Q: The target is an acyl carrier protein from Sporichthya, with this sequence: MTTDARISADAEVLDVVRRLITEVVGEEYLLDLEIGRETSFEDDLEMESIEFVKFGSRLTAHYGGGVDFAAFLADKDLDEIIEMRVGTVVDYVIAATS

The starting minibinder is: MKKRKYTYASLLRMFRDLRDYLLEKEELAAEAGALGAEELEIIEEEIRLAMIFLRQFRAEIEYMRKEEEEEAQ

A: All structures and binding outcomes here are computed predictions, not measurements.

Q: What do Y21D and F57I do? Binder Y21, in helix 1, lies against target I50 and K54, and binder F57, in helix 2, against target S49 and L78.

A: The pair is predicted to impair binding, so the starting design remains the baseline. D21 reaches only target I50 and I57 only target L78, and binder R13 loses its salt bridge to target E48. The smaller side chains probably cover less surface, though their effects cannot be separated.

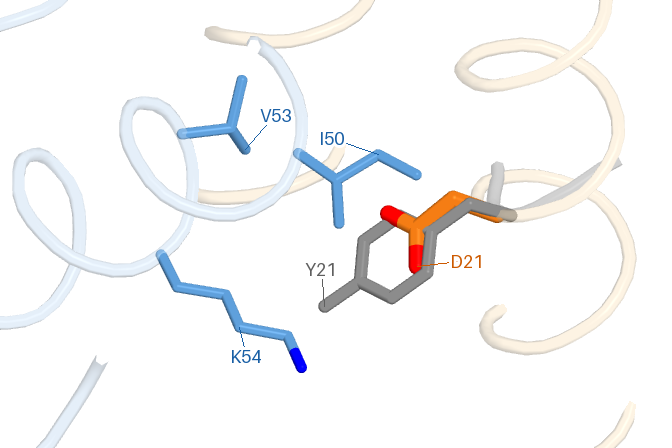
Y21D beside target I50, V53 and K54, with the old side chain gray, the new one orange and target residues blue. Only one of the repeated predictions is pictured each time, with dashes for its possible hydrogen bonds; the text follows the consensus of the predictions, so the two can differ.

Q: What about R48H? In helix 2, binder R48 forms a salt bridge with target D68 and touches A70.

A: This is a large predicted loss, leaving no reliable bound arrangement. Histidine is shorter and mostly uncharged, so it likely cannot replace the salt bridge.

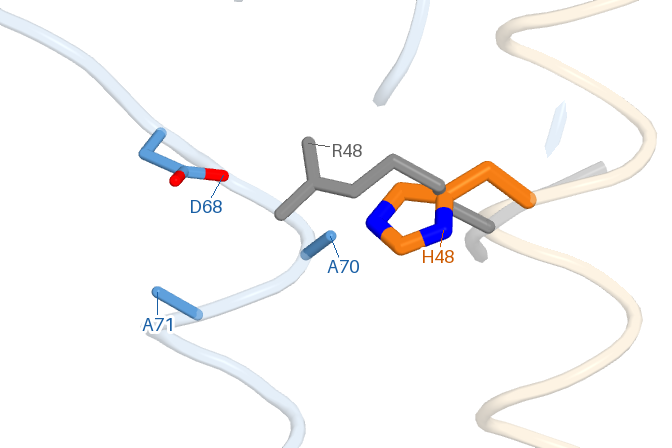
R48H with target D68, A70 and A71.

Q: Binder Y6, in the N-terminal loop, rests on target L78 and I82 and hydrogen-bonds to D79. What happens with Y6F?

A: It is predicted to impair binding greatly. F6 keeps both hydrophobic contacts but lacks the hydroxyl for the hydrogen bond, which may help anchor the loop. Farther away, the backbone hydrogen bond between binder I42 and target S57 also disappears.

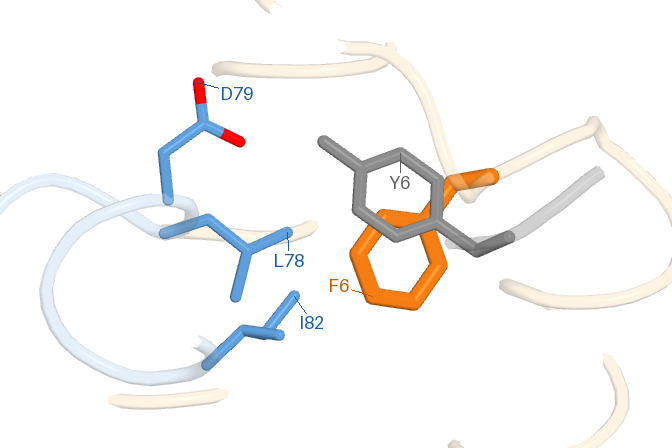
Y6F with target L78, D79 and I82.

Q: How do R13G, A50V and F53H fare? Binder R13, in helix 1, pairs with target E48. In helix 2, A50 grazes target V53, and F53 sits among target S49, F52, V53 and I81.

A: They bring a large predicted loss, with no dependable placement on the target. Glycine removes a charge and can destabilize a helix, while histidine puts polarity into a mostly hydrophobic patch. Any of the mutations could contribute.

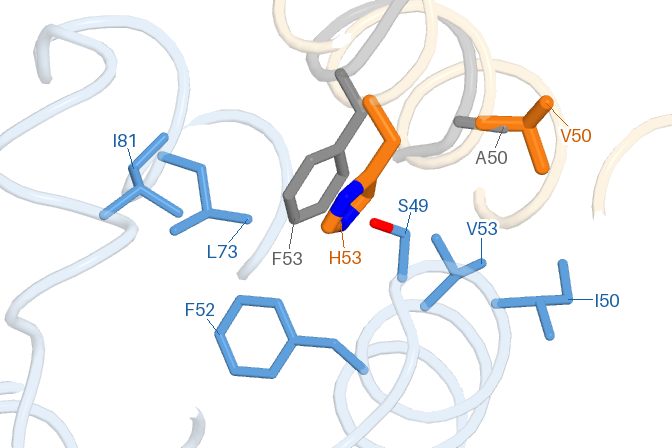
F53H and A50V with target S49, I50, F52, V53, L73 and I81.

Q: And Y21F alone, where the binder's tyrosine meets target I50 and K54?

A: It is predicted to improve binding and becomes the baseline. F21 keeps both neighbors and adds target V53. A ring without a hydroxyl probably suits these nonpolar side chains and the hydrocarbon stem of the lysine.

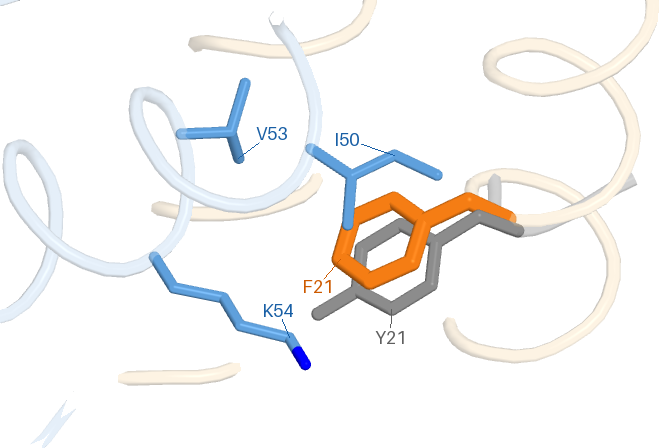
Y21F with target I50, V53 and K54.

Q: What follows from E45D and A50R in helix 2? Binder E45 lies along target S57 and T60, near the like-charged D68, and binder A50 only brushes target V53.

A: A large predicted loss follows, and the binding arrangement becomes uncertain. Aspartate keeps the negative charge with less reach and less preference for helices, and arginine may crowd the alanine's spot.

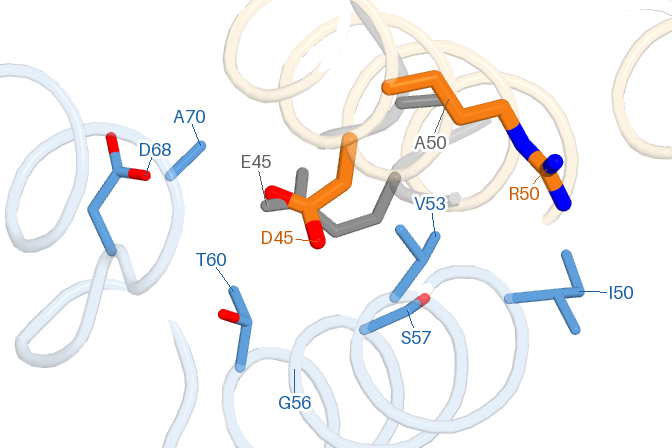
E45D and A50R with target V53, S57, T60 and D68.

Q: What about F53L with Q56R, both in helix 2? In the baseline, binder F53 contacts target S49, F52, V53, L73 and I81, and Q56 hydrogen-bonds to the backbone of target K76.

A: This variant is a predicted gain and is carried forward. L53 contacts only target I81, but R56 hydrogen-bonds to the backbone of target A74 and K76 and lies against D77 and L78. Binder L18 also meets target S49 and I50. Arginine's reach and multiple donors plausibly suit exposed backbone carbonyls, but neither mutation is tested alone.

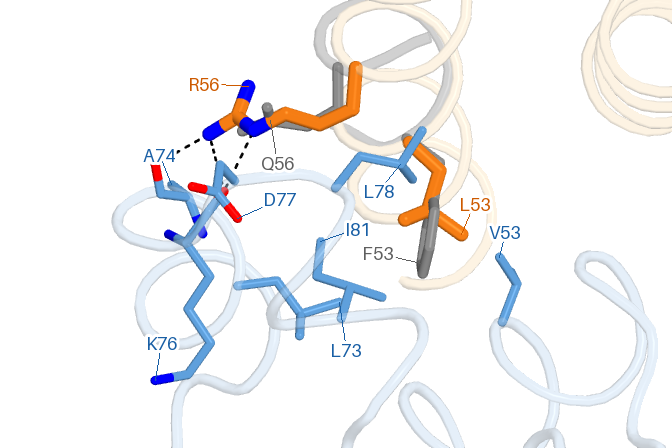
Q56R and F53L with target A74, K76, D77, L78 and I81.

Q: How do F21Y, E45I and L53D compare? Binder F21 covers target I50, V53 and K54, E45 touches target S57 and T60, and L53 touches target I81.

A: They are predicted to impair binding severely, and no credible complex emerges. Burying aspartate beside a hydrophobic residue is a likely cost, and the variant also reverses the favorable Y21F.

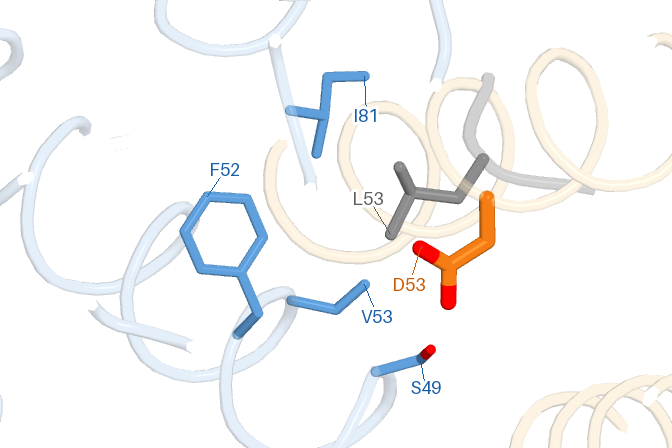
L53D, laid onto the earlier design's pose, with target S49, F52, V53 and I81.

Q: What do K2Q and F57M change? Binder K2, in the N-terminal loop, skims target D79 and E83, while F57 contacts target S49 and L78.

A: Predicted binding is essentially unchanged, and the baseline stays. Q2 has no lasting contact, and M57 retains target L78. The lysine seems dispensable, and flexible, nonpolar methionine appears an adequate substitute for the ring.

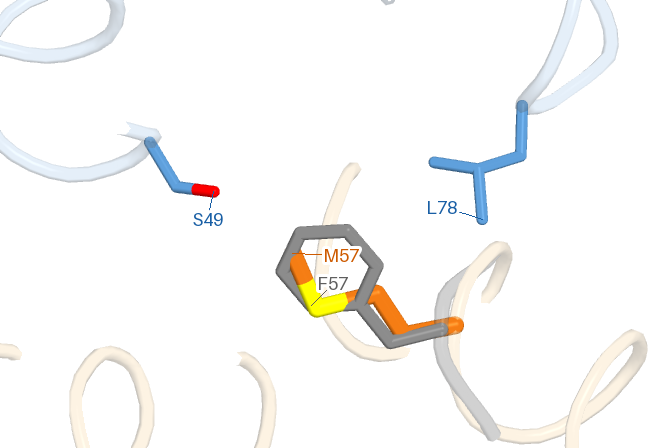
F57M with target S49 and L78.

Q: And F21G, R56Q and E60Q? Binder F21 covers target I50, V53 and K54, R56 grips the backbone of target A74 and K76, and E60, in helix 2, touches target L78.

A: The predicted loss is large. G21 hardly reaches target I50, whereas Q56 still hydrogen-bonds to the target backbone, at K76 and L78, and Q60 keeps target L78. Removing the ring is a plausible main cause, though it is not isolated.

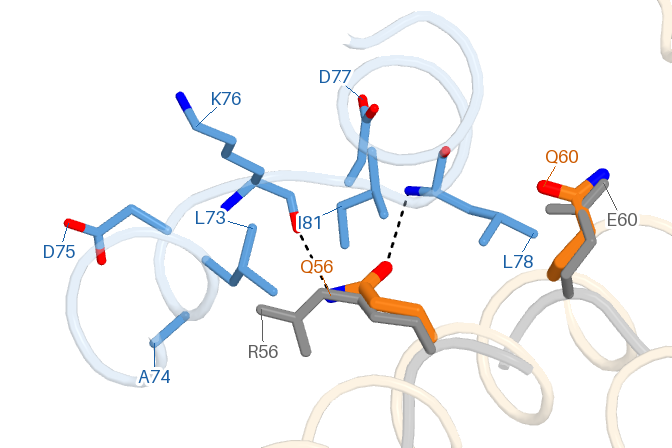
R56Q and E60Q with target A74, K76, D77 and L78.

Q: What happens with D17E, E45P and E46V? Binder D17, in helix 1, grazes target I50. In helix 2, E45 touches target S57 and T60, and E46 touches target V53.

A: No trustworthy bound position remains, a large predicted loss. Proline breaks backbone hydrogen bonding and valine also disfavors helices, so together they may distort the main binding helix.

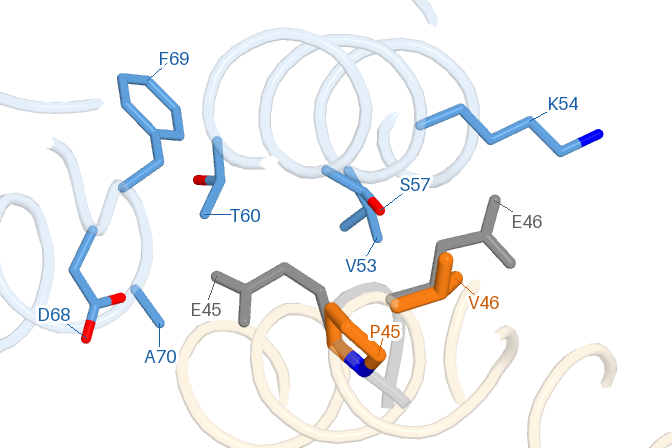
E45P and E46V with target V53, K54, S57 and T60.

Q: What about D17V, I52Y and F57I? Binder D17 lightly touches target I50, I52 in helix 2 rests on target A70, L73 and A74, and F57 meets target S49 and L78.

A: The combination is predicted to impair binding. V17 settles against target I50, but Y52 loses target A70, I57 loses target S49, and binder K5 no longer pairs with target D43. Tyrosine may be too bulky here, although F57I also appears in an earlier predicted loss.

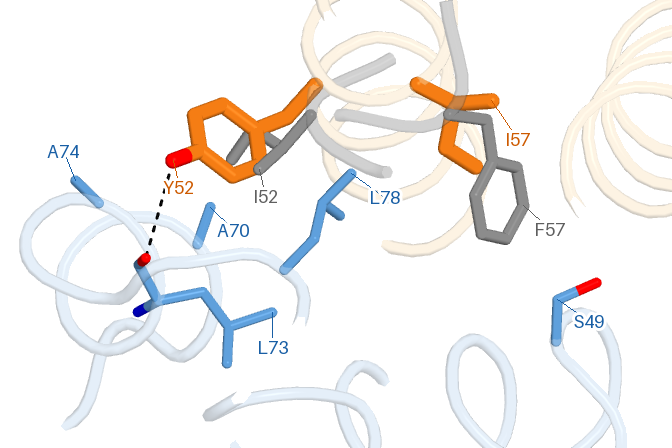
I52Y and F57I with target S49, A70, L73, A74 and L78.

Q: How do I52L and L53M fare? Binder I52 contacts target A70, L73 and A74, and L53 contacts target I81.

A: Predicted binding stays about level, so neither is kept. Both replacements touch the same target residues as before, suggesting that hydrophobic side chains of similar size are interchangeable here.

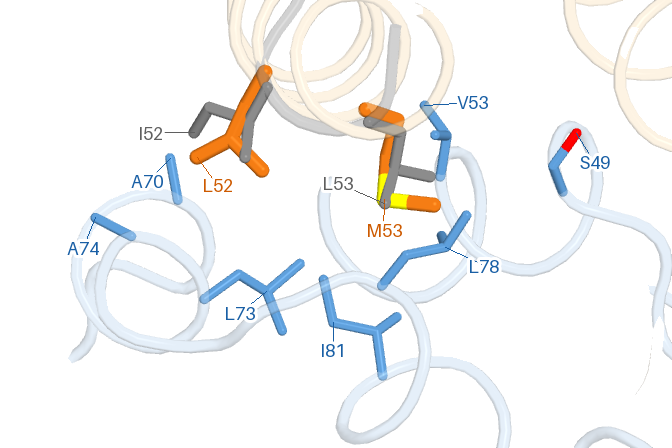
I52L and L53M with target A70, L73, A74 and I81.

Q: And I52V alone, at that same binder position facing target A70, L73 and A74?

A: It makes little predicted difference, and the baseline holds. V52 keeps only target L73, so this position's contacts with the two alanines appear to add little.

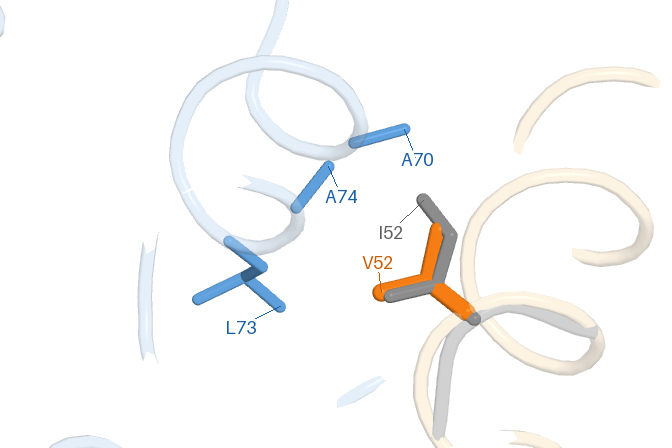
I52V with target A70, L73 and A74.

Q: What do M1Q, E41F and L49I do? Binder M1, at the N-terminus, and E41, in helix 2, have no persistent target contact. L49, also in helix 2, sits among target V53, G56, S57, F69 and A70.

A: They yield a predicted gain and form the new baseline. Q1 remains free, I49 keeps the same neighbors, and F41 now lies on target T60 and A61. Covering those methyl groups with a ring may extend the interface usefully, but the credit belongs to the mutations as a group.

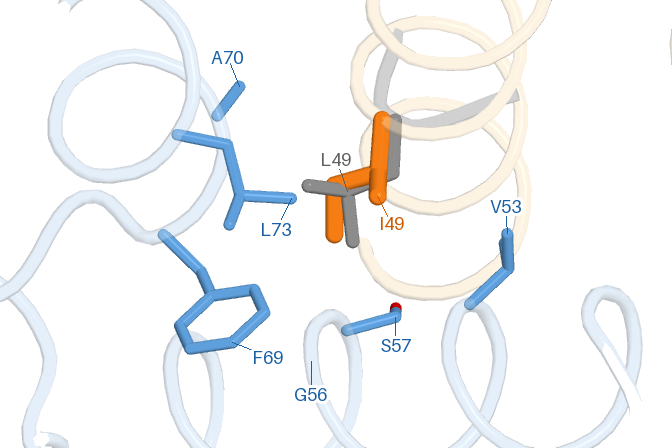
L49I with target V53, G56, S57, F69 and A70.

Q: What about E46T with L53Q? Binder E46 now runs along target V53, K54 and S57, and L53 touches target I81.

A: Together they are predicted to impair binding sharply, leaving the placement unresolved. Threonine lacks glutamate's reach, and glutamine brings a polar amide to a hydrophobic site. Either could be responsible.

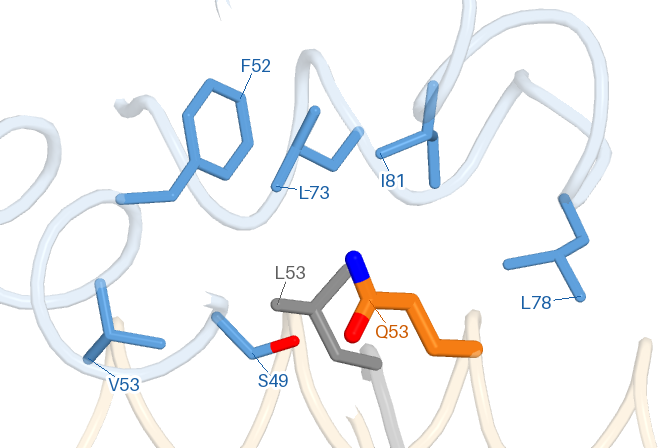
L53Q, laid onto the earlier design's pose, with target F52, V53, L73 and I81.

Q: How do I42A, A50I and E60R fare in helix 2? Binder I42 has a backbone hydrogen bond with target S57, A50 touches target V53, and E60 touches target L78.

A: The result is a predicted loss. Those contacts survive, and R60 adds a salt bridge to target D79, but binder Y6 loses its hold on target D79 and L78. Arginine may compete with the tyrosine, which would fit the cost of Y6F.

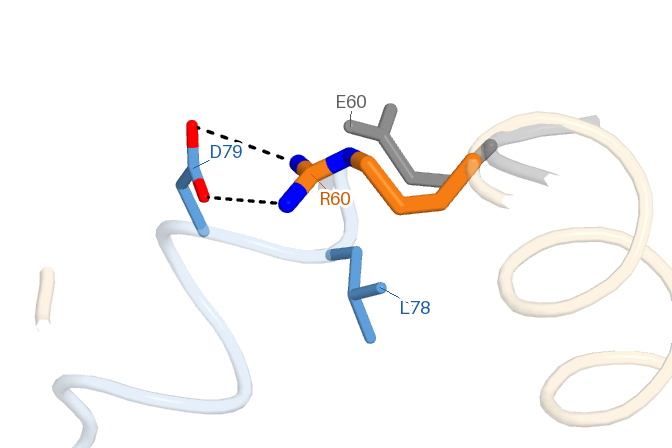
E60R with target L78 and D79.

Q: And L11I, E45Q and E46S? Binder L11, in helix 1, brushes target L78. E45 contacts target S57 and T60 near D68, and E46 contacts target V53, K54 and S57.

A: This is a large predicted loss. I11 still only brushes its neighbor, and Q45 keeps its packing without the like charge. S46 trades its packing for a hydrogen bond to target S57, while binder I42 loses its bond to that serine. The shorter side chain at 46 may outweigh any relief from repulsion.

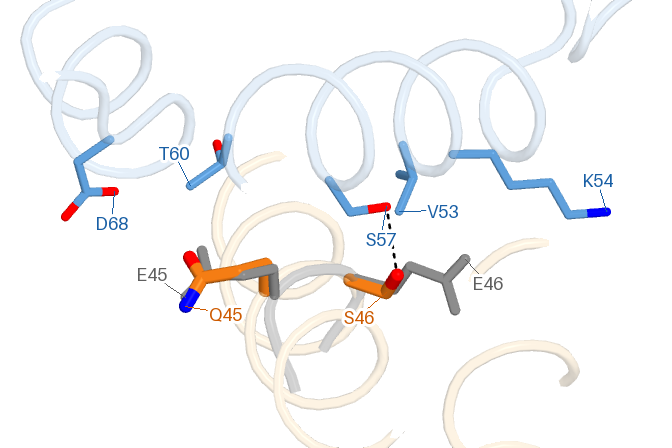
E45Q and E46S with target V53, K54, S57, T60 and D68.

Q: Which design comes out best overall?

A: The design carrying M1Q, Y21F, E41F, L49I, F53L and Q56R is a large predicted gain over the start, with a confidently modelled interface. Its sequence is: QKKRKYTYASLLRMFRDLRDFLLEKEELAAEAGALGAEELFIIEEEIRIAMILLRRFRAEIEYMRKEEEEEAQ

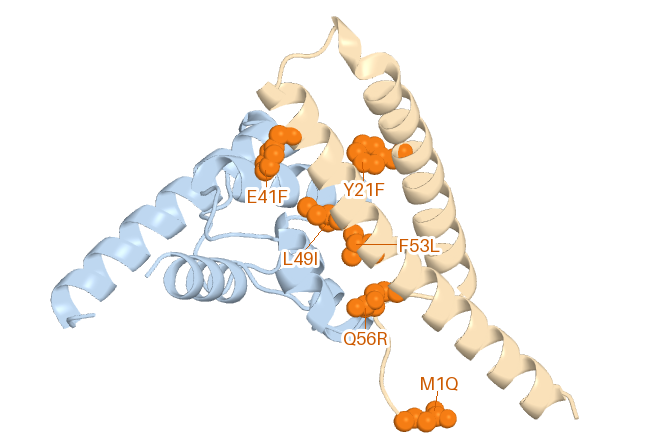
The final complex, with the target pale blue, the binder pale orange and side chains that differ from the start as orange spheres.

Q: What does this target want from a binder?

A: The predictions favor a hydrophobic core with specific polar anchors. Single mutations support phenylalanine at binder 21 against target I50, V53 and K54, tyrosine at 6 for target D79, and arginine at 48 for target D68. Along helix 2, nonpolar residues suit binder 49, 52, 53 and 57, facing target F69, L73, I81 and L78 respectively, with some latitude in shape. Binder F41 over target T60 and A61, and R56 at the backbone of target A74 and K76, are favored only as parts of combinations.

With the same caveat, the predictions disfavor polar residues at binder 53, larger ones at 50, tyrosine at 52, isoleucine at 57 and replacement of E45 or E46. They also caution against adding a salt bridge, as R60 does, at the expense of an existing anchor.